# Substitutions in an antibody Fv directed at a RimI-like acetylase

The target is a ribosomal protein S18 acetylase RimI-like enzyme from Actinomycetospora.

Target sequence: MTGPTITLHDARPDAEPGLGALRGYVGDVIGRMNGRPATDEEIDAFVAESPHGGLVPPEGVFVLALGAEDTVLGCAGLRFVGPGVPDDAAEIKRMWTAPAARGLGVGKALLDDLLRRAREAGRARVVLDTRADLVEARTLYERAGFVEVEPYNANPYAQVWYALDLR

Starting Fv, with heavy chain (HC) and light chain (LC) each numbered sequentially: VH: QVQLVQSGAEVKKPGSSVKVSCKASGYTFTSGGPHWVRQAPGQGLEWIGVIYPDSGTTAYNQKFKGRATITADKSTSTAYMELSSLRSEDTAVYYCARIDYRDKPGDHAFSVWGQGTLVTVSS VL: QIQLTQSPSSLSASVGDRVTITCSASSSFGVLYWYQQKPGKAPKAWIYKTSNLASGVPSRFSGSGSGTDYTLTISSLQPEDFATYYCQQATEDTSTFGGGTKVEIK

Predicted complex (target, then binder):
């Protein structure tokens, strides 16, 4: 008997099972912004106004991390087109690990997979924005070689911007 | 100091085009815009769109899509907004604006504005 | 597209009055800001992220709200507060302004 295996799967963020992960991400973002749990109505509005965020082929990809019995452990997306995204770059969006799955290496597995995809697409850089209080995620990015950069977009939920040179 | 300096007032005929410039200084040109916002006499603010000069990507208010074109010249730190097929309703003060993250950490409001450019569309 | 409705469109008030301005959004998606504009001047950023006062904004100003309904309140109106106030809702892709509320001398 081996330990739990993380498997990575392409999914749509606007349909199940991807939608459930997206709603988890959105709830976390809104909850941190407002300092209280997000309501279903707030999550519904976000999803209605940004159903896939460019995270569907060919503009991007959305990836689920699944565990035993197809339990959703987390998600992340990579897009090649978006506000402020340079032609030679890809952008990571919607990086999220379910609370019960934290500390299991899910974020690293997702990040490594997205960096591989960016390289295979011939991208010279990967960029992302995040929140300052997401210390675990920031540590993950910095260990992977991301460095803090000037803001490349005006995302109102973002507080910190990162880039990784793939070459 | 962060500054946005715009081109001078213009008078245009209906059906023509106008191109307003916005020269930036005192910050990295690629950060936080610039955005374009207009205000007709006695009216409210209306967002037109944005360019991110490093990437060249743009986004537009749907109302102006097809008529507004926002461009940038990184070598001169200057953004441009061109509005075509002008009508009398396009008479307004046109502003460029940006977010200045150095003034307040995590601040995402338009904190730096150009002086405005009056565009008058008259027959 | 997100729409913002400000209410009232104008009001007359006296120095010392408590003034409340509302901004109602068609969606809770996005982040809400407030701006002050005086005649002939560009707008100034006033309140960030619903309730955070910009540098130099007097403490008589406050912002609150949740979901789709937001307010800007001036607890005791001063002569320098006569201006037009705009809400703005921003997303990663778009920005929308409210129609404005003009605060006039009674």

However plausible they appear, all structures and binding effects described here are computed, not measured.

## 1. LC Y33F

Judged against the starting design, LC Y33F has a firmer predicted hold on the target. The CDR-L1 tyrosine only grazes target P156, and phenylalanine makes no lasting contact. Removing a hydroxyl that lacks a target partner may help, but the contacts do not explain the gain. This candidate becomes the parent, the design on which further substitutions are made.

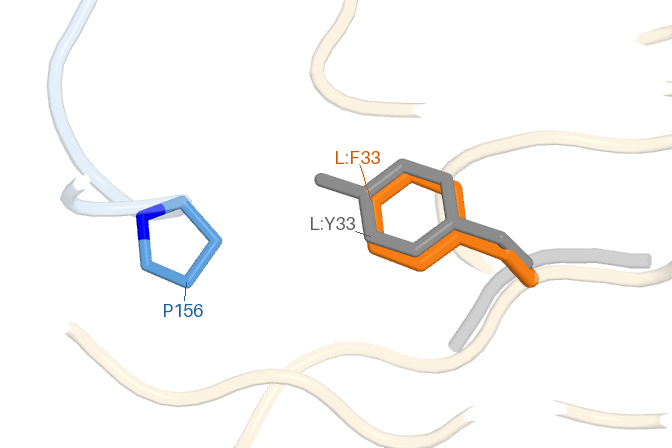
LC Y33F near target P156, with the old side chain in gray, the new one in orange and the target in blue. The close-ups each come from a single predicted structure, whose polar contacts are dashed; the discussion ignores those that don't recur across predictions.

## 2. HC Y52L + HC S55T + LC G30F

The computed effect of HC Y52L + HC S55T + LC G30F on binding is strongly unfavorable. In the parent's CDR-H2, HC Y52 lies against target P83, G84, N153 and A154, while HC S55 hydrogen-bonds to the G84 backbone. The backbone of LC G30 bonds to target Y157. The candidate cannot be placed reliably, so the loss cannot be traced to a particular contact. The parent stays.

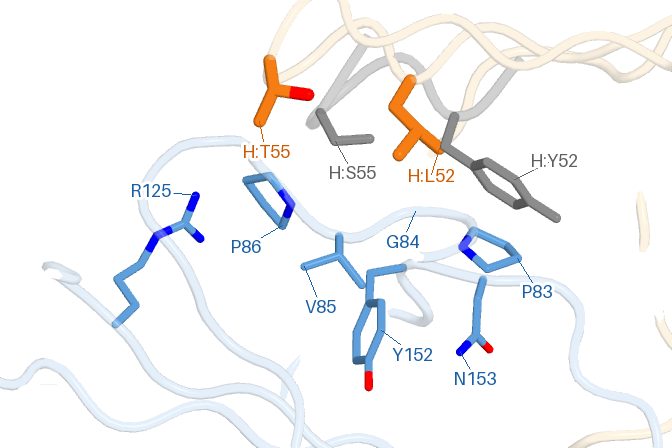
HC Y52L + HC S55T, laid onto the parent's pose beside target P83, G84, P86 and N153.

## 3. HC Y52S + LC G30P

On this prediction, HC Y52S + LC G30P would make binding much weaker, and no credible binding geometry emerges. Serine is probably too small to span the target loops reached by HC Y52. Proline restricts the backbone where LC G30 bonds to target Y157. Either could be responsible, and neither is kept.

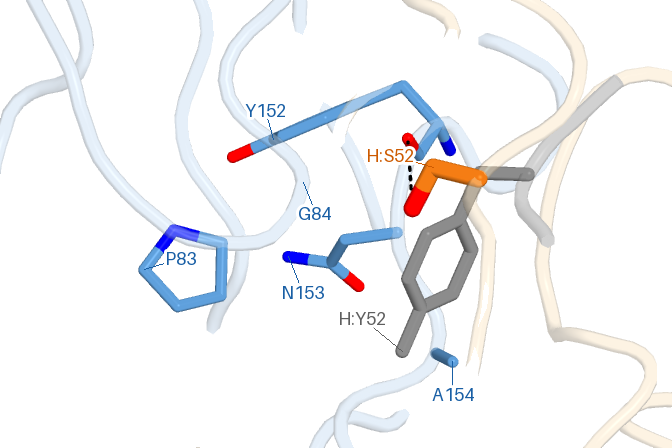
HC Y52S with target P83, G84, Y152, N153 and A154.

## 4. HC D54Y + HC T57S

With HC D54Y + HC T57S, the modelled complex seems far more loosely bound. HC D54 has no stable partner, whereas the tyrosine reaches target V149 and E150. HC S57 retains threonine's bond to the target G84 backbone. Nearby, however, HC Y52 leaves target P83 and HC S55 stops packing against G84, suggesting that the new contacts come at the expense of established ones in CDR-H2. The parent is retained.

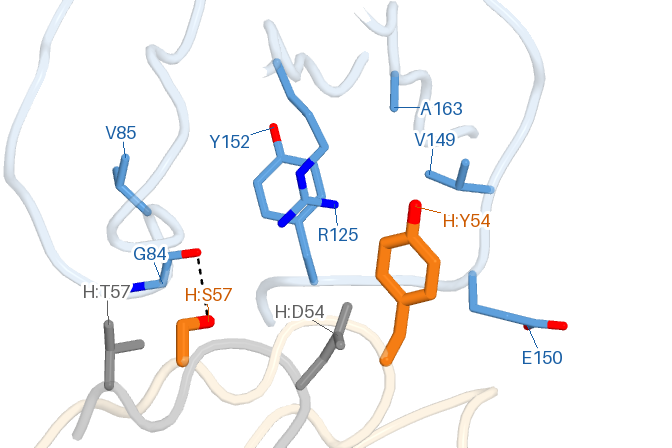
HC D54Y + HC T57S among target G84, V85, V149 and E150.

## 5. HC Y52F + LC F29R + LC E92K

Predicted affinity after HC Y52F + LC F29R + LC E92K stands far below the parent's, and the set is discarded. In the parent, LC F29 rests on the target helix at A45, F46 and E49, and LC E92 in CDR-L3 forms salt bridges with target R79 and K93. Lysine would plausibly be repelled by this basic patch. With no dependable pose, that effect cannot be separated from losing the LC F29 ring or the HC Y52 hydroxyl.

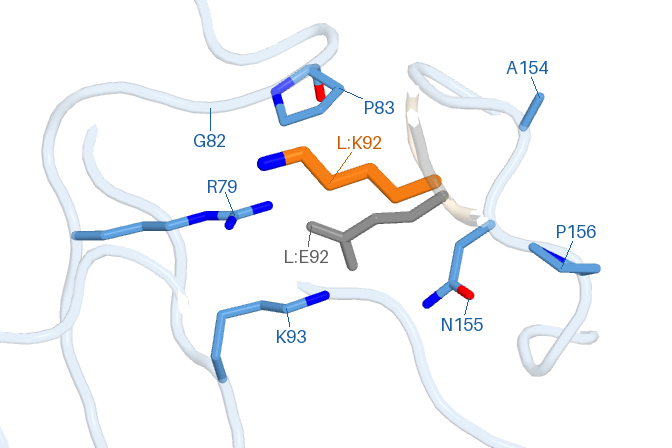
LC E92K, superimposed on the parent's pose near target R79, K93 and N155.

## 6. HC T57S

Compared with the parent, HC T57S alone gives a looser predicted grip. Serine preserves the hydrogen bond to the target G84 backbone and sits against that residue. Yet HC S55 loses its packing on G84, and LC D93 parts from target P83, even as LC E92 gains a salt bridge to target R94. Threonine's methyl group may help maintain this parent's arrangement, and it stays in place.

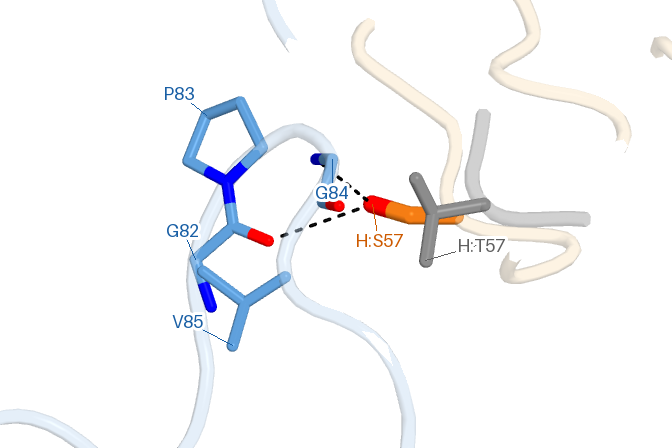
HC T57S beside target G82, P83, G84 and V85.

## 7. HC D54Y

By itself, HC D54Y has a strongly unfavorable predicted effect on binding. In place of an unengaged aspartate, tyrosine hydrogen-bonds to target R125 and contacts V149 and Y152. Meanwhile HC Y52, S55 and T57 lose contacts with target P83 and G84, and LC K49 approaches the like-charged target R131. In this parent, the ring seems to draw CDR-H2 away from its footing. The candidate is dropped.

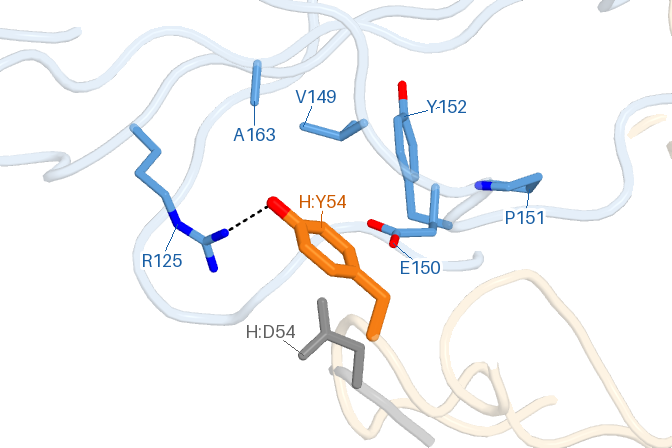
HC D54Y with target R125, V149 and Y152.

## 8. HC H35W + LC D93Y

HC H35W + LC D93Y is predicted to weaken binding. HC H35 in CDR-H1 brushes target A154, but tryptophan finds no consistent partner. The tyrosine at LC 93 keeps aspartate's contact with target P83, adds E49 and hydrogen-bonds to S50. The pose shifts, however, taking HC Y101 of CDR-H3 off target P151 and W161 and bringing HC D54 near the similarly acidic target D87. These costs probably outweigh the additions, and the parent stands.

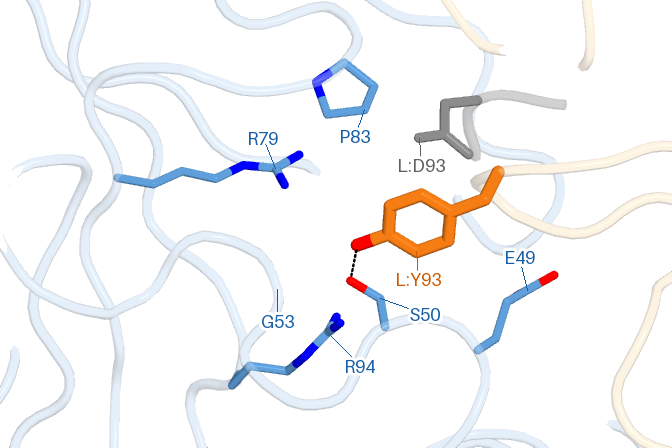
LC D93Y among target E49, S50, R79 and P83.

## 9. HC S31Y + LC S28M

With HC S31Y + LC S28M, the computed complex appears much less tightly bound. The CDR-H1 serine only skims target E150 and P151, whereas tyrosine settles against P151 and Y152. LC 28 remains marginal as either residue. HC Y52 loses target A154, and LC G30 loses its backbone bond to target Y157, so added bulk at the rim may unsettle more central contacts. Neither substitution is adopted.

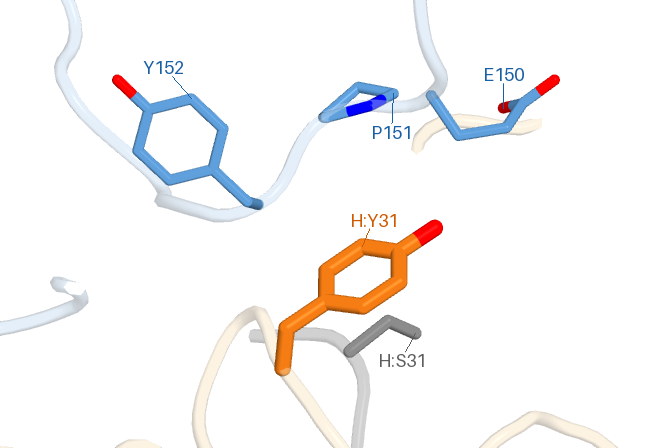
HC S31Y near target E150, P151 and Y152, with the parent laid onto the new pose.

## 10. HC Y52K + LC S28Y + LC V31W

Expected affinity after HC Y52K + LC S28Y + LC V31W falls far below that of the parent, with no trustworthy pose. A flexible cation replaces the HC Y52 ring, and tryptophan may crowd the site where LC V31 meets target M33, P156 and Y157. The peripheral LC S28 also grows considerably. The individual effects are unresolved, and the parent is unchanged.

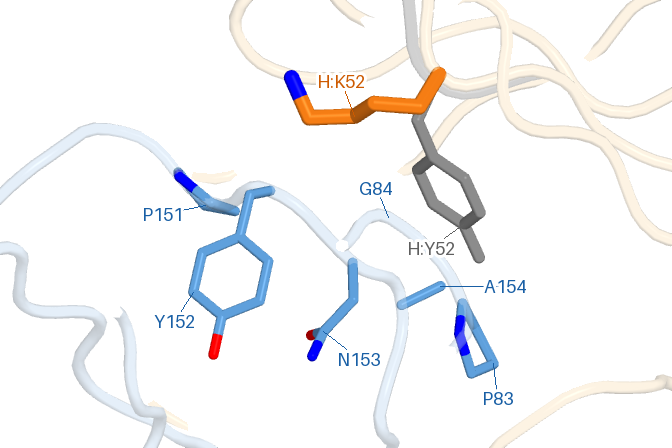
HC Y52K, overlaid on the parent's pose with target P83, G84, N153 and A154.

## 11. HC G32W + LC E92Q

Relative to the parent, HC G32W + LC E92Q has a much looser modelled hold. Tryptophan at HC 32, like glycine, scarcely reaches target P151. Glutamine at LC 92 still contacts target N155, but offers only a hydrogen bond to K93 in place of salt bridges to R79 and K93. The lost charge is a likely cause, although the tryptophan may contribute. Both are set aside.

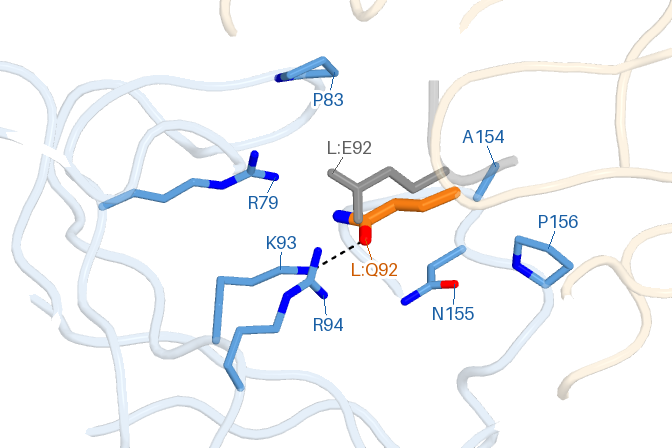
LC E92Q with target R79, K93, R94 and N155.

## 12. HC P105S + HC G106S

The predicted effect of HC P105S + HC G106S on binding is essentially null. In CDR-H3, HC P105 has no persistent contact and HC G106 lightly touches target A158 and Q159. Neither serine engages the target, so little appears to be lost or gained locally. The parent is kept.

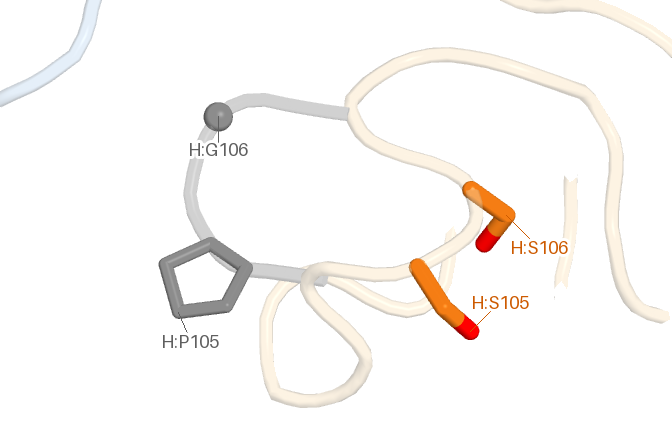
HC P105S + HC G106S, with the parent laid onto the new pose and no target residue close enough to draw.

## 13. HC D54Y + HC G106P

On this prediction, HC D54Y + HC G106P would make binding stronger. The previously unengaged HC 54 now contacts target P86 and hydrogen-bonds to R125. Proline at HC 106 packs against target strand residues Q159 and W161, where glycine made only glancing contact, and HC P105 also meets Q159.

This candidate differs from candidate 7 only by the proline, which therefore turns a large predicted loss into a gain when the tyrosine is present. It may stiffen CDR-H3 while giving target W161 a nonpolar partner. The pair is carried forward as the new parent.

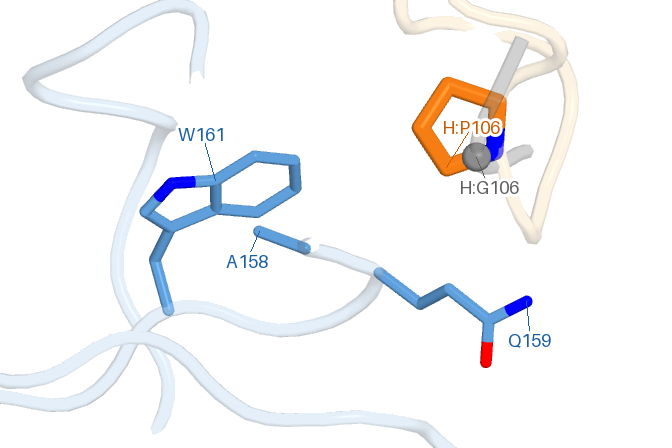
HC G106P beside target A158, Q159 and W161.

## 14. LC G30W + LC V31W

With LC G30W + LC V31W, the predicted complex seems far more loosely bound. LC G30 only grazes target Y157 in this parent, while its replacement spreads over I30, M33, E42, F46 and Y157. LC W31 reaches target M33 but gives up valine's contacts with P156 and Y157. Across the interface, HC Y52 leaves target P83 and G84, and HC Y54 loses its bond to target R125. The large rings apparently fit only by displacing other contacts, and they are not retained.

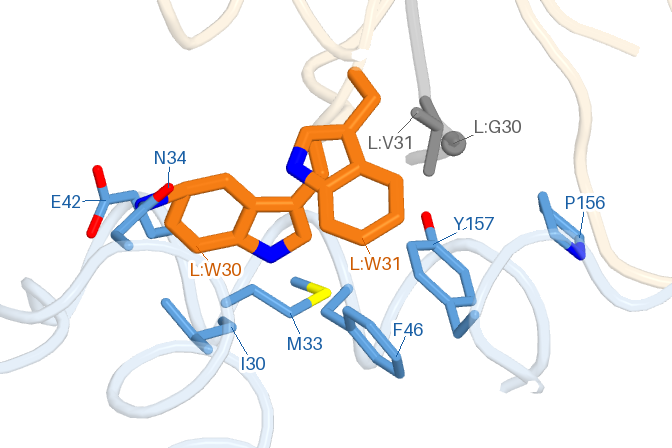
LC G30W + LC V31W near target M33, F46, P156 and Y157, with the parent laid onto the new pose.

## 15. HC S31A + LC S27V

Computed affinity after HC S31A + LC S27V lies below the parent's. HC S31 now hydrogen-bonds to target E150, which alanine's side chain cannot do. LC 27 stays at the fringe near target A45, while LC E92 switches a salt bridge from target R79 to R94. The missing hydroxyl is a reasonable explanation, though it is not tested alone. The parent remains.

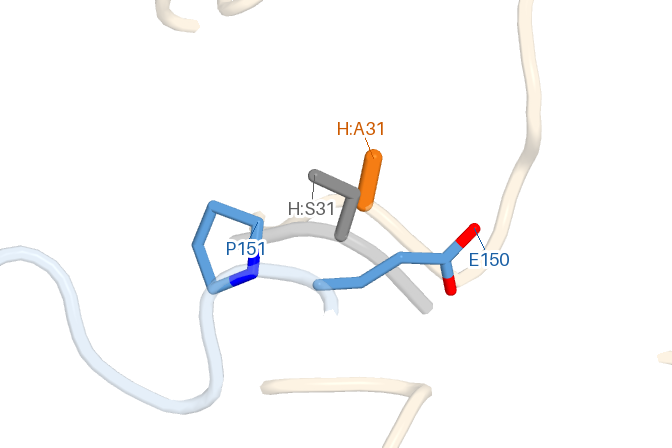
HC S31A with target E150 and P151.

## 16. HC T28S + HC S55A + HC T57S

Judged against the parent, HC T28S + HC S55A + HC T57S is predicted to hold the target more firmly. HC 55 and 57 both give up hydrogen bonds to the target G84 backbone. HC A55 stays against target P86, and HC S57 contacts G84 and P86 while bonding to the Y152 backbone. HC 28, formerly out of contact, just reaches target E150.

The neighbors rearrange too. HC Y52 trades target P83 and G84 for P151, HC Y54 trades target R125 for V149, and HC T30 bonds to target E150. Smaller side chains may let CDR-H2 settle toward this second target loop. HC T57S was unfavorable alone in candidate 6, so its effect may depend on context, and no single substitution can be credited. The candidate becomes the parent.

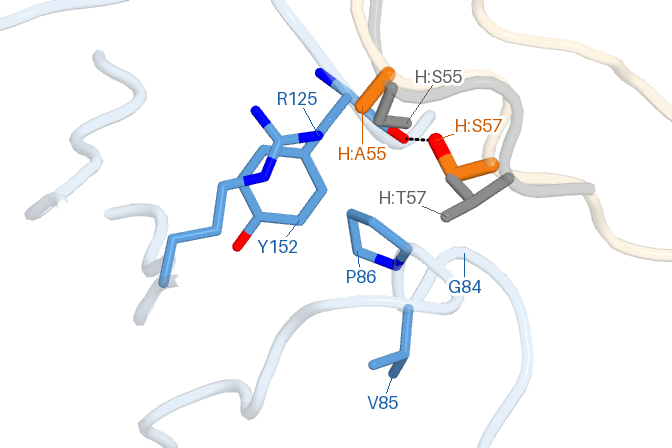
HC S55A + HC T57S near target G84, P86 and Y152, with the previous parent laid onto the new pose.

## 17. HC Y54D + LC L32F

The modelled effect of HC Y54D + LC L32F on binding is unfavorable. Restoring aspartate removes the ring from target V149 and E150. HC T30 also loses its bond to E150, and HC A55 leaves target P86. LC 32 has no stable target contact in either form, which points to the tyrosine's loss without proving it responsible. The parent is retained.

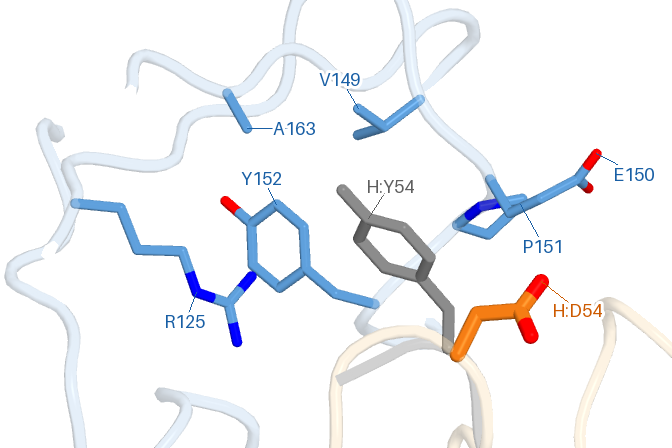
HC Y54D among target R125, V149, E150 and Y152.

## The resulting design and the target's preferences

The best design is candidate 16, carrying HC T28S + HC D54Y + HC S55A + HC T57S + HC G106P + LC Y33F. It is predicted to bind far better than the starting Fv, and its interface is modelled with confidence.

Final sequence: VH: QVQLVQSGAEVKKPGSSVKVSCKASGYSFTSGGPHWVRQAPGQGLEWIGVIYPYAGSTAYNQKFKGRATITADKSTSTAYMELSSLRSEDTAVYYCARIDYRDKPPDHAFSVWGQGTLVTVSS VL: QIQLTQSPSSLSASVGDRVTITCSASSSFGVLFWYQQKPGKAPKAWIYKTSNLASGVPSRFSGSGSGTDYTLTISSLQPEDFATYYCQQATEDTSTFGGGTKVEIK

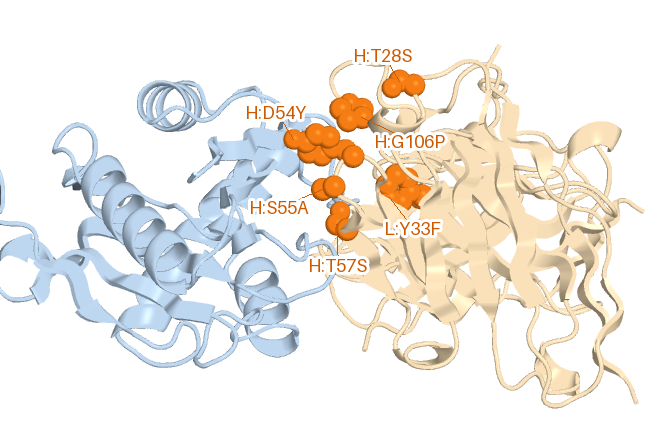
The whole final complex, with the target in pale blue, the binder in pale orange and side chains that differ from the start as orange spheres.

The predictions favor rings along the target's V149 to W161 stretch: HC Y52 on P151 through A154, HC Y54 on V149 and E150, HC Y101 on P151 and W161, and HC H108 on P156 and W161. Tyrosine at HC 54 is favored only in candidates that also have proline at HC 106. Small residues at HC 55 and 57 together suit the target's G84 to P86 loop, and a CDR-H1 hydroxyl suits target E150.

On the light chain, the predictions favor acidic LC E92 and D93 opposite target R79, K93 and R94. Aromatic LC F29 belongs against target F46 and E49, with glycine at LC 30, compact LC V31 against target P156 and Y157, and phenylalanine at LC 33.

They disfavor combinations that replace HC Y52, remove the negative charge at LC 92, or add bulk at LC 30, LC 31 or in CDR-H1. A larger side chain often finds new contacts on this target, yet predicted binding can still fall when established ones are displaced.